The target is a DUF2695 domain-containing protein from Intrasporangiaceae.

Target sequence, possibly a single domain: MSNVVHILTRRPLDERLGTSVRPGECLVCFLRRMVGAQACLGSFTWAEHYRLSRAPRAVALERRLRAEGATCDCEVPGRVWRLNGSLLVRDPASGALVEPDEPPRCSASRPTSTKPCDNWGLVRDLAL

Starting minibinder sequence: QSHEDDIRFFKLLLQHFRQRLKQLLKKRKESGGSASAKIEKEIRETRANIREIIQSLMEVMNQ

Predicted starting complex, target first:
Amino acid sequence: MSNVVHILTRRPLDERLGTSVRPGECLVCFLRRMVGAQACLGSFTWAEHYRLSRAPRAVALERRLRAEGATCDCEVPGRVWRLNGSLLVRDPASGALVEPDEPPRCSASRPTSTKPCDNWGLVRDLAL
Amino acid sequence: QSHEDDIRFFKLLLQHFRQRLKQLLKKRKESGGSASAKIEKEIRETRANIREIIQSLMEVMNQ
């Protein structure tokens, strides 16, 4: 007799593997964390993982990310969204504004949303 | 979520860790057989992860 429910089946494995979406964690913060901890294999594995975990109805997520110019998970932070300038730090060696060594805390997203948290700005809106 | 979404969830993880294992085995081979303790540990952990994912996938497919 199985006592496993859908969430109970996925969540224990996900947590042991270090692949779980954290409570409130937005898509972009999750992708950045996953690319840092797990490899990016040239696909949208982690974006699809996020979708299945947090936003199952957002079936066009990969298509939307490709339309914004990303070809894989690792391109989403940076090519589609970039950290707001107020979160960047100055590299003392170069004088350039760079992302901090410790990523900013995710400011949370709505439960079924694939939008980023307030830390991120859409690159398309920043282009001149 | 749906039965199909659970199967897809576990298959995505399986595909990732299988590909990761291939990369680790290639890295070990390129080291001329004197792989570091770190690489051997990562291989063991990745194999264990694959076994757990397969078990979870089989359980979902049997529901």
């Amino acid at each position: 007799m199985s006592n496993v429910v859908h969430i109970l089946t996925r969540r224990p494995l996900d947590e042991r593997l270090g692949t779980s979406v954290r409570p409130g964690e937005c898509l972009v913060c999750f992708l950045r964390r996953m690319v840092g901890a797990q490899a990016c294999l040239g696909s949208f594995t982690w974006a699809e993982h996020y979708r299945l975990s947090r936003a199952p109805r957002a079936v066009a997520l990969e298509r939307r990310l490709r339309a914004e110019g990303a070809t894989c998970d690792c391109e989403v932070p940076g090519r589609v969204w970039r950290l707001n300038g107020s979160l960047l730090v100055r590299d003392p060696a170069s004088g350039a504004l760079v992302e901090p060594d410790e990523p900013p805390r995710c400011s949370a997203s709505r439960p079924t949303s694939t939008k980023p948290c307030d830390n991120w700005g859409l690159v398309r809106d920043l282009a001149l | 979520q749906s039965h199909e979404d659970d199967i897809r969830f576990f298959k995505l993880l399986l595909q990732h860790f299988r590909q990761r294992l291939k990369q680790l085995l290639k890295k070990r081979k390129e080291s001329g057989g004197s792989a570091s303790a770190k690489i051997e540990k990562e291989i063991r952990e990745t194999r264990a992860n694959i076994r757990e994912i397969i078990q979870s996938l089989m359980e979902v497919m049997n529901q």

All structures and outcomes here come from computation, and no affinity has been measured.

Binder I53, on helix 2, rests against target L13 and L17. What does I53V do?

Prediction: The mutant scores about level with the starting design, which remains the baseline. The shorter valine keeps target L13 but loses L17, while binder H16 gains contact with target Q38, including a backbone hydrogen bond. A small trim seems tolerable here.

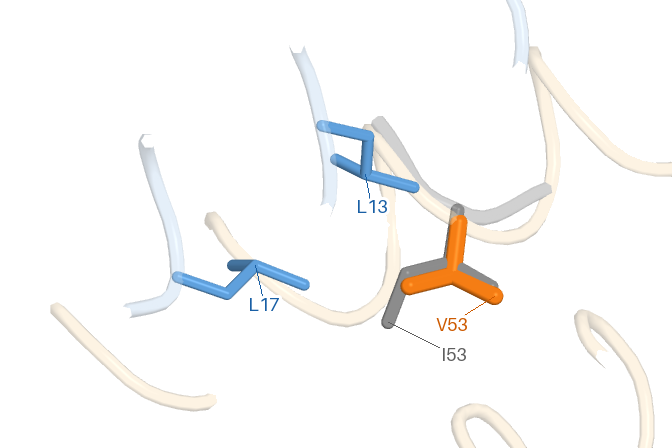
I53V beside target L13 and L17, with the old side chain gray, the new one orange and target residues blue. These views use one predicted model apiece and draw its polar contacts as dashes; the discussion ignores those that don't recur across predictions.

Binder D5 lies against target L52, F17 grazes target L17, T19 and Q38, and E52 forms a salt bridge with target R16. How does D5E/F17L/E52I fare?

Prediction: It scores far below the baseline, and no reliable bound arrangement emerges. Isoleucine cannot pair with arginine's charge, which may matter, but the three substitutions cannot be judged separately.

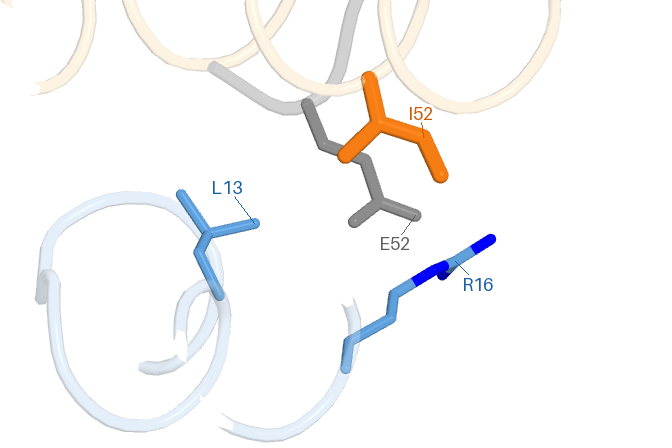
E52I with target L13 and R16.

On helix 1, binder L12 sits against target E48. What follows from L12Y?

Prediction: The modelled interface deteriorates sharply, leaving the binder's placement uncertain. A long, rigid aromatic side chain may not fit the space that leucine occupies.

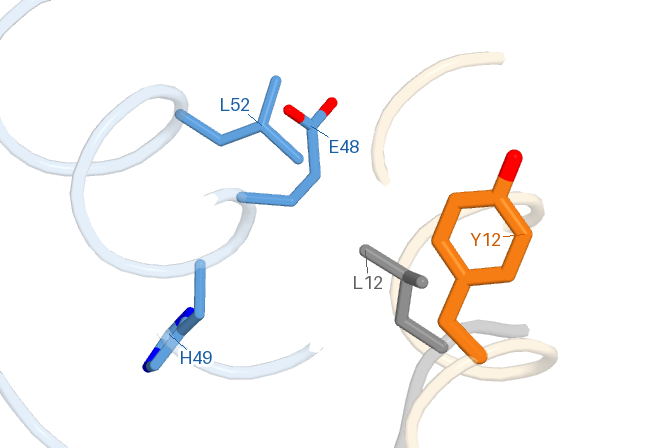
L12Y with target E48, H49 and L52.

Binder F9 nestles among target R10, D14, H49 and L52. Binder H16 leans on target L41 and W46, and V60 just reaches target T9. What is the effect of F9S/H16Q/V60A?

Prediction: This mutant underperforms badly in silico. Binder S9 only brushes target H49 and L52, A60 has no stable contact, and F10 loses target T9. Binder Q16 keeps histidine's partners and hydrogen-bonds to the backbone of target A39. The small serine plausibly leaves a gap, though it is not tested alone.

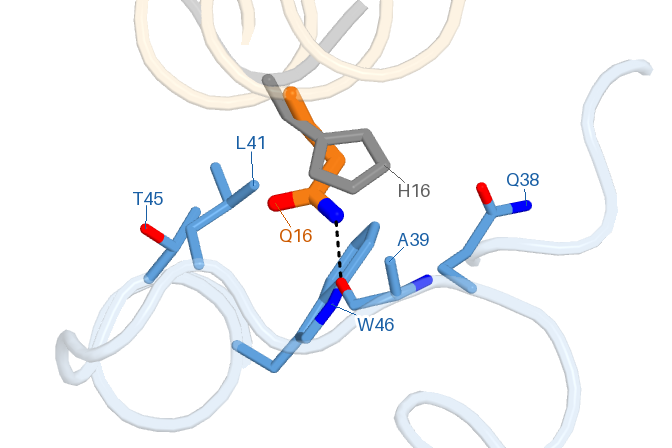
H16Q with target Q38, A39, L41, T45 and W46.

F9Y adds a hydroxyl to the binder ring that touches target R10, D14, H49 and L52. Does that help or hurt?

Prediction: It is expected to hurt. Tyrosine keeps all those neighbors and hydrogen-bonds to target D14, and binder H16 gains a hydrogen bond to the backbone of target Q38. The contacts do not explain the decline, although partly burying a hydroxyl could cost more than its bond returns.

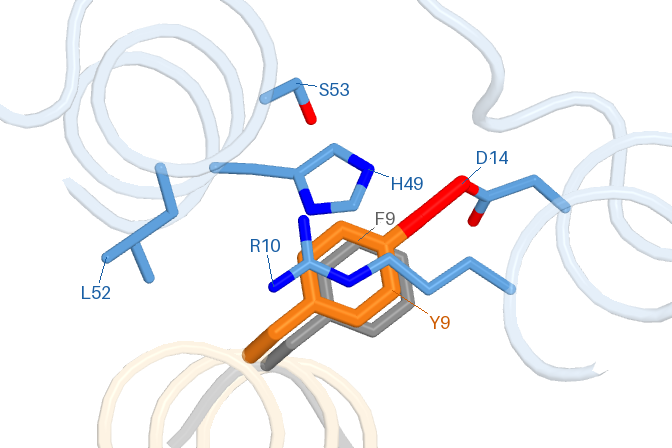
F9Y with target R10, D14, H49, L52 and S53.

F9K puts a flexible, positively charged side chain in place of the same ring, between target R10, D14, H49 and L52. How does it compare?

Prediction: F9K outperforms the starting design in silico and becomes the baseline. Lysine forms a salt bridge with target D14 while still lying against H49 and L52. Binder H16 bonds to the backbone of target Q38, and binder S56 meets target L13. The gain comes even though binder D6 loses its links to target H6 and R10, and binder R8 its salt bridge to target E48. Lysine probably suits the site because it offers both a hydrocarbon stem for packing and a charge that complements the aspartate.

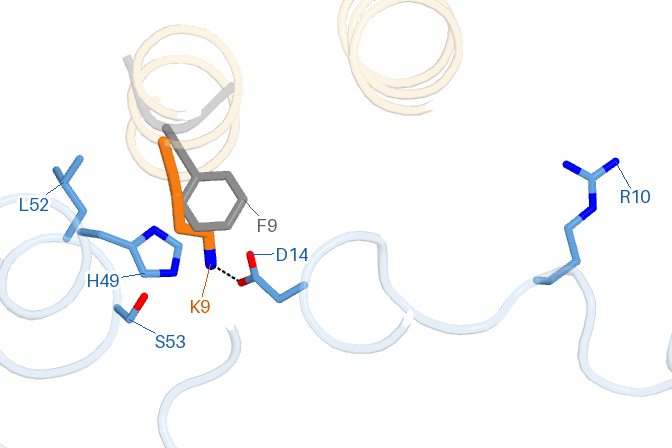
F9K with target R10, D14, H49, L52 and S53.

Binder S56, on helix 2, now touches target L13. What happens with S56D?

Prediction: The outcome is essentially unchanged, and the baseline stays. Aspartate keeps target L13 and forms salt bridges with target R10 and R16. Their benefit may be offset by the cost of drawing charged groups away from water.

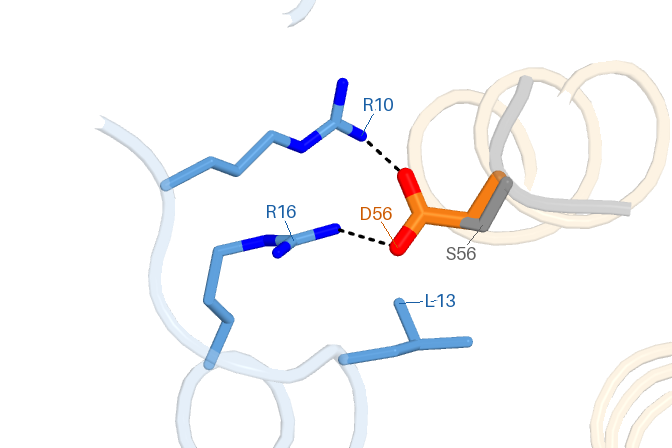
S56D with target R10, L13 and R16.

In the baseline, binder L12 fits against target T45, E48 and H49, F17 touches target Q38, and E59 pairs with target R10. Where does L12M/F17M/E59L land?

Prediction: It scores below the baseline. Binder M12 contacts target E48 and L52 but gives up T45 and H49, M17 hardly reaches target Q38, and L59 has no lasting partner. Binder R8 also comes near the like charge of target R51. Poorer packing, the lost salt bridge and repulsion could each contribute.

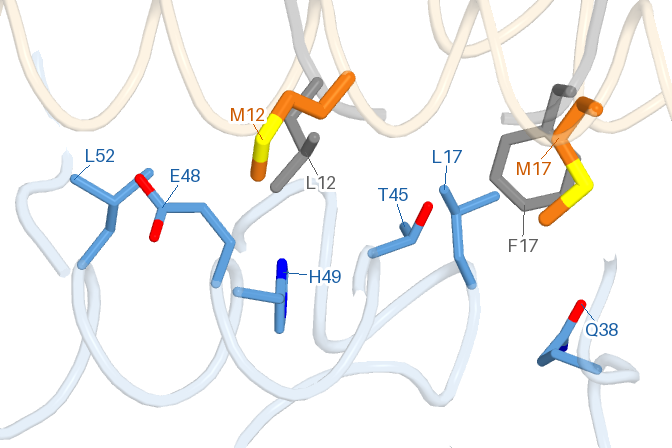
L12M and F17M with target L17, Q38, T45, E48, H49 and L52.

Binder K9 pairs with target D14, F10 rests on target L13, and E52 pairs with target R16. What comes of K9Q/F10L/E52D?

Prediction: The modelled interface deteriorates. Binder Q9 hydrogen-bonds to target H49 and S53 and touches L52, but cannot supply the salt bridge to D14. Binder L10 and D52 only skim target L13, and S56 loses it. Both charge pairs disappear and packing loosens, so no single substitution can be blamed.

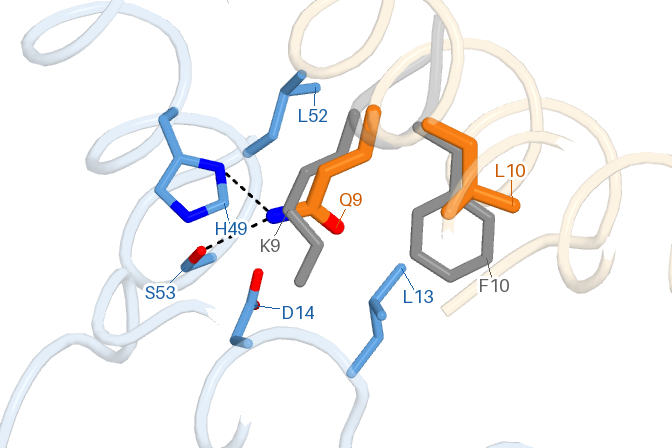
K9Q and F10L with target L13, D14, H49, L52 and S53.

Binder H3 and S31 have no regular contact with the target, whereas E52 pairs with target R16. What does H3P/S31A/E52D do?

Prediction: It performs much like the baseline, which is retained. Binder P3 and A31 stay off the interface. Here D52 forms salt bridges with target R10 and R16 and touches L13, suggesting that the shorter acid can serve, depending on the substitutions around it.

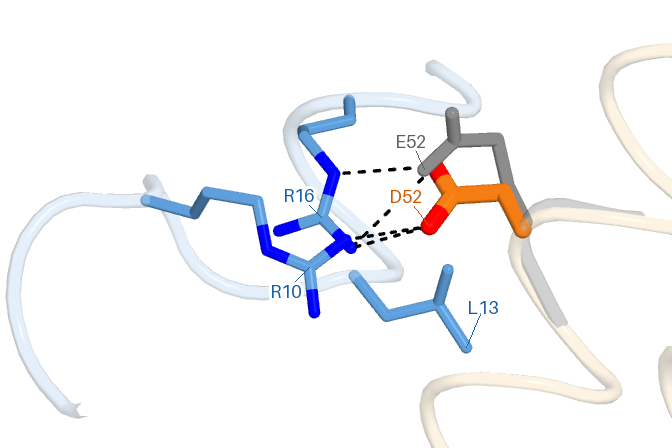
E52D with target R10, L13 and R16.

Binder L13 tucks against target T19, W46 and H49. Further along helix 1, binder R20 lies on target L41 and Q23 grazes it. How does L13T/R20M/Q23I compare?

Prediction: The combination is expected to hurt. All three new side chains make only glancing contact. Binder L12 loses target T45 and H49, and binder H16 also loses T45, although binder E52 gains target L13. Threonine may be too short and polar to fill leucine's place, but its effect is not isolated.

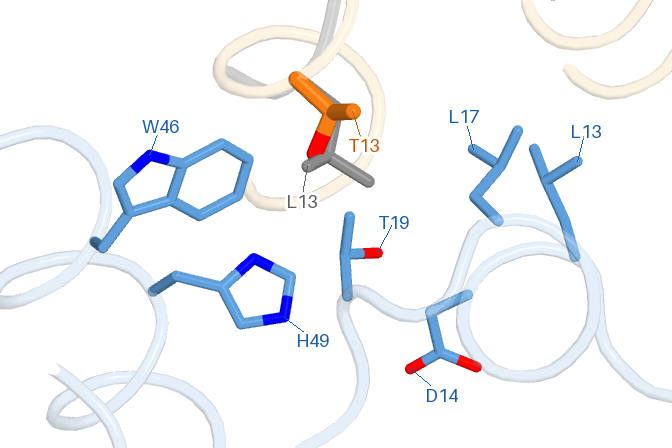
Binder L13T with target L13, D14, L17, T19, W46 and H49.

L12W places an indole ring where the binder's leucine meets target T45, E48 and H49. What is the result?

Prediction: The mutant falls far below the baseline and cannot be placed on the target with confidence. Together with L12Y, this suggests that the site lacks room for large aromatics.

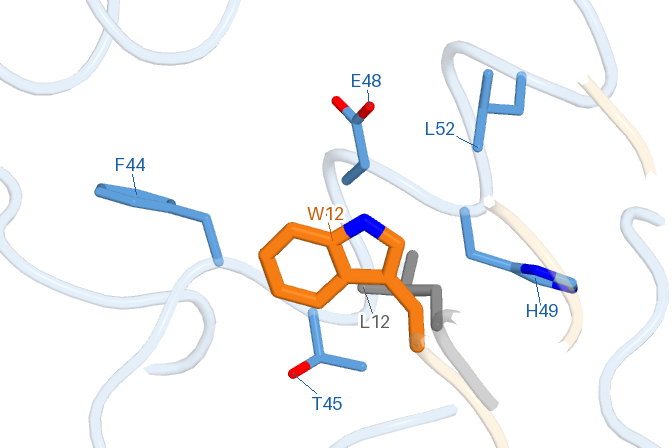
L12W with target F44, T45, E48, H49 and L52.

At the binder's N-terminus, Q1 touches target S53. Binder F17 touches target Q38, and Q19 both lies against target L41 and hydrogen-bonds to its backbone. What follows from Q1I/F17S/Q19L?

Prediction: It underperforms in silico. Binder I1 merely brushes target L52, S17 has no consistent contact, and L19 keeps target L41 without the hydrogen bond, which its side chain cannot form. These small losses may add up.

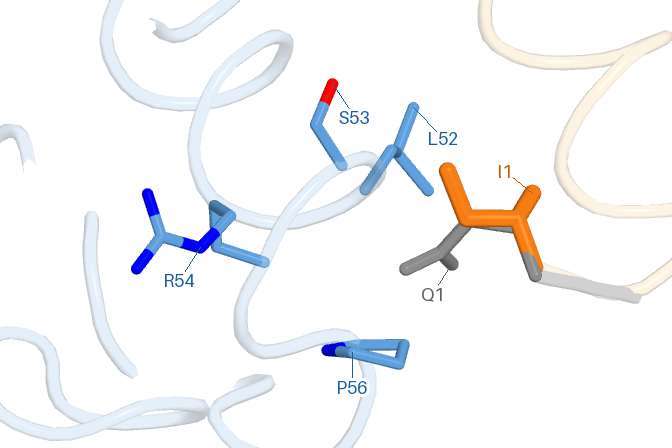
Q1I with target L52, S53, R54 and P56.

K9E reverses the charge of the binder residue that pairs with target D14 and lies along H49 and L52. How does the interface respond?

Prediction: The modelled interface deteriorates. Glutamate still packs against target H49 and L52 and hydrogen-bonds to H49 and S53, but the salt bridge is gone, and binder L13 loses target T19. As with F9Y, added hydrogen bonds bring no net gain. The result supports the idea that target D14 favors a positive partner.

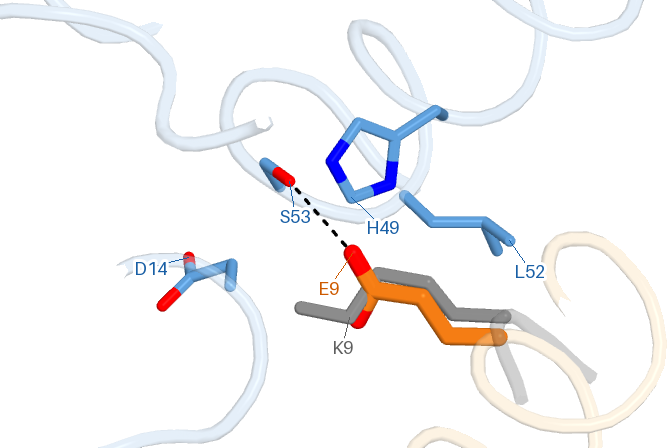
K9E with target D14, H49, L52 and S53.

Binder Q55, on helix 2, has no persistent target contact. What does Q55E change?

Prediction: The mutant is on a par with the baseline and is not carried forward. Glutamate finds no steady partner either, so the added charge probably faces solvent.

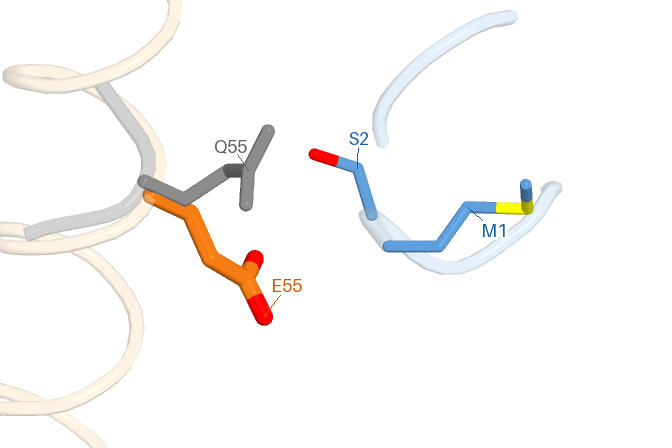
Q55E with target M1 and S2.

Binder N49, also on helix 2, sits against target L17. What is the effect of N49E?

Prediction: It is expected to hurt substantially. Glutamate still touches target L17 and binder H16 gains packing against target Q38, but binder L12 loses target T45 and H49, and H16 loses T45. A charge beside leucine may be unfavorable and may disturb the seating of helix 1, though the contacts only partly account for so large a drop.

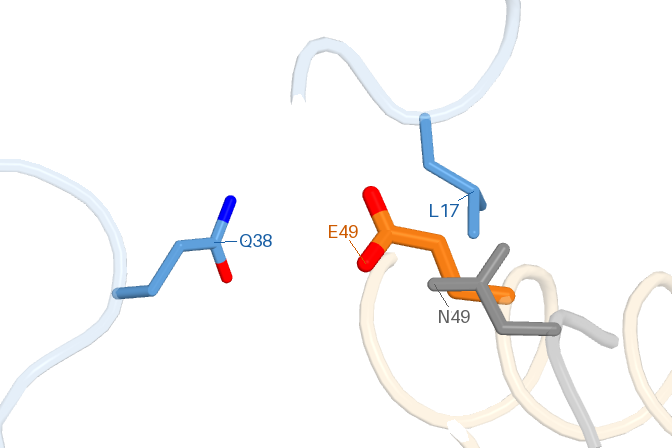
N49E with target L17 and Q38.

Binder Q1 touches target S53, D5 touches target L52, and E52 pairs with target R16. How does Q1A/D5E/E52W fare?

Prediction: It scores far below the baseline. The binder shifts on the target, and none of the new residues holds a contact. Both mutants that put a hydrophobic residue at binder position 52 do very poorly, which may reflect the lost acid, but both also carry D5E.

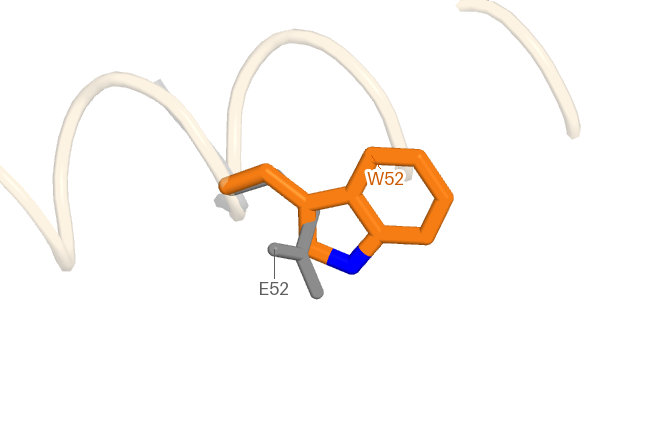
E52W, with the old binder overlaid on the new pose and no target residue near enough to draw.

Binder D5 lies against target L52, E45 has no stable target contact, and S56 touches target L13. What comes of D5I/E45Q/S56D?

Prediction: The modelled interface improves, and this mutant becomes the baseline. Binder I5 packs against target L52 and P56, Q45 stays clear, and D56 pairs with target R10 and R16 while keeping L13. Binder K9 loses target H49, and binder R8 approaches the like charge of target R51. Since S56D alone is neutral, the gain presumably needs at least one of the other substitutions. Isoleucine against a nonpolar patch is an appealing explanation, but it is not tested separately.

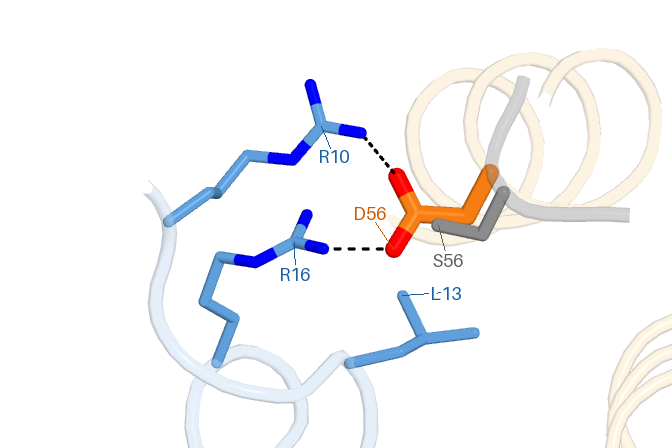
S56D with target R10, L13 and R16.

The best design overall carries D5I/F9K/E45Q/S56D and scores far above the starting design, with a confidently predicted interface.

Final sequence: QSHEIDIRKFKLLLQHFRQRLKQLLKKRKESGGSASAKIEKEIRQTRANIREIIQDLMEVMNQ

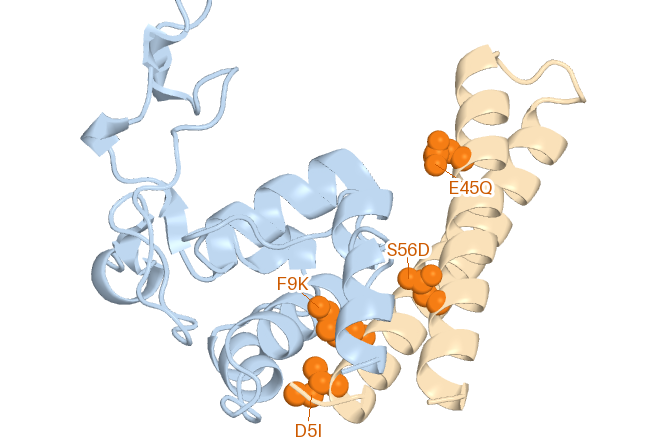
The final complex, with the target pale blue, the binder pale orange and side chains that differ from the start as orange spheres.

The predictions favor a binder whose helix 1 combines snug packing with a well-placed positive charge. The clearest gain is lysine at binder position 9, facing target D14, where phenylalanine, tyrosine and glutamate all do less well. Binder position 12 favors leucine against target T45, E48 and H49, and large aromatics should be avoided there. With less direct evidence, the predictions support keeping binder L13 against target T19, W46 and H49, binder F10 on target L13, and binder H16, F17, Q19 and R20 around target Q38 and L41. Isoleucine at binder position 5 appears to suit target L52 and P56.

On helix 2, the predictions favor neutral side chains against target L13 and L17: isoleucine or valine at binder position 53, and asparagine rather than glutamate at 49. Acids at binder positions 52, 56 and 59 complement target R10 and R16, and hydrophobic replacements at 52 or 59 appear only in mutants that underperform. Adding a salt bridge or hydrogen bond is not enough in itself to improve predicted binding.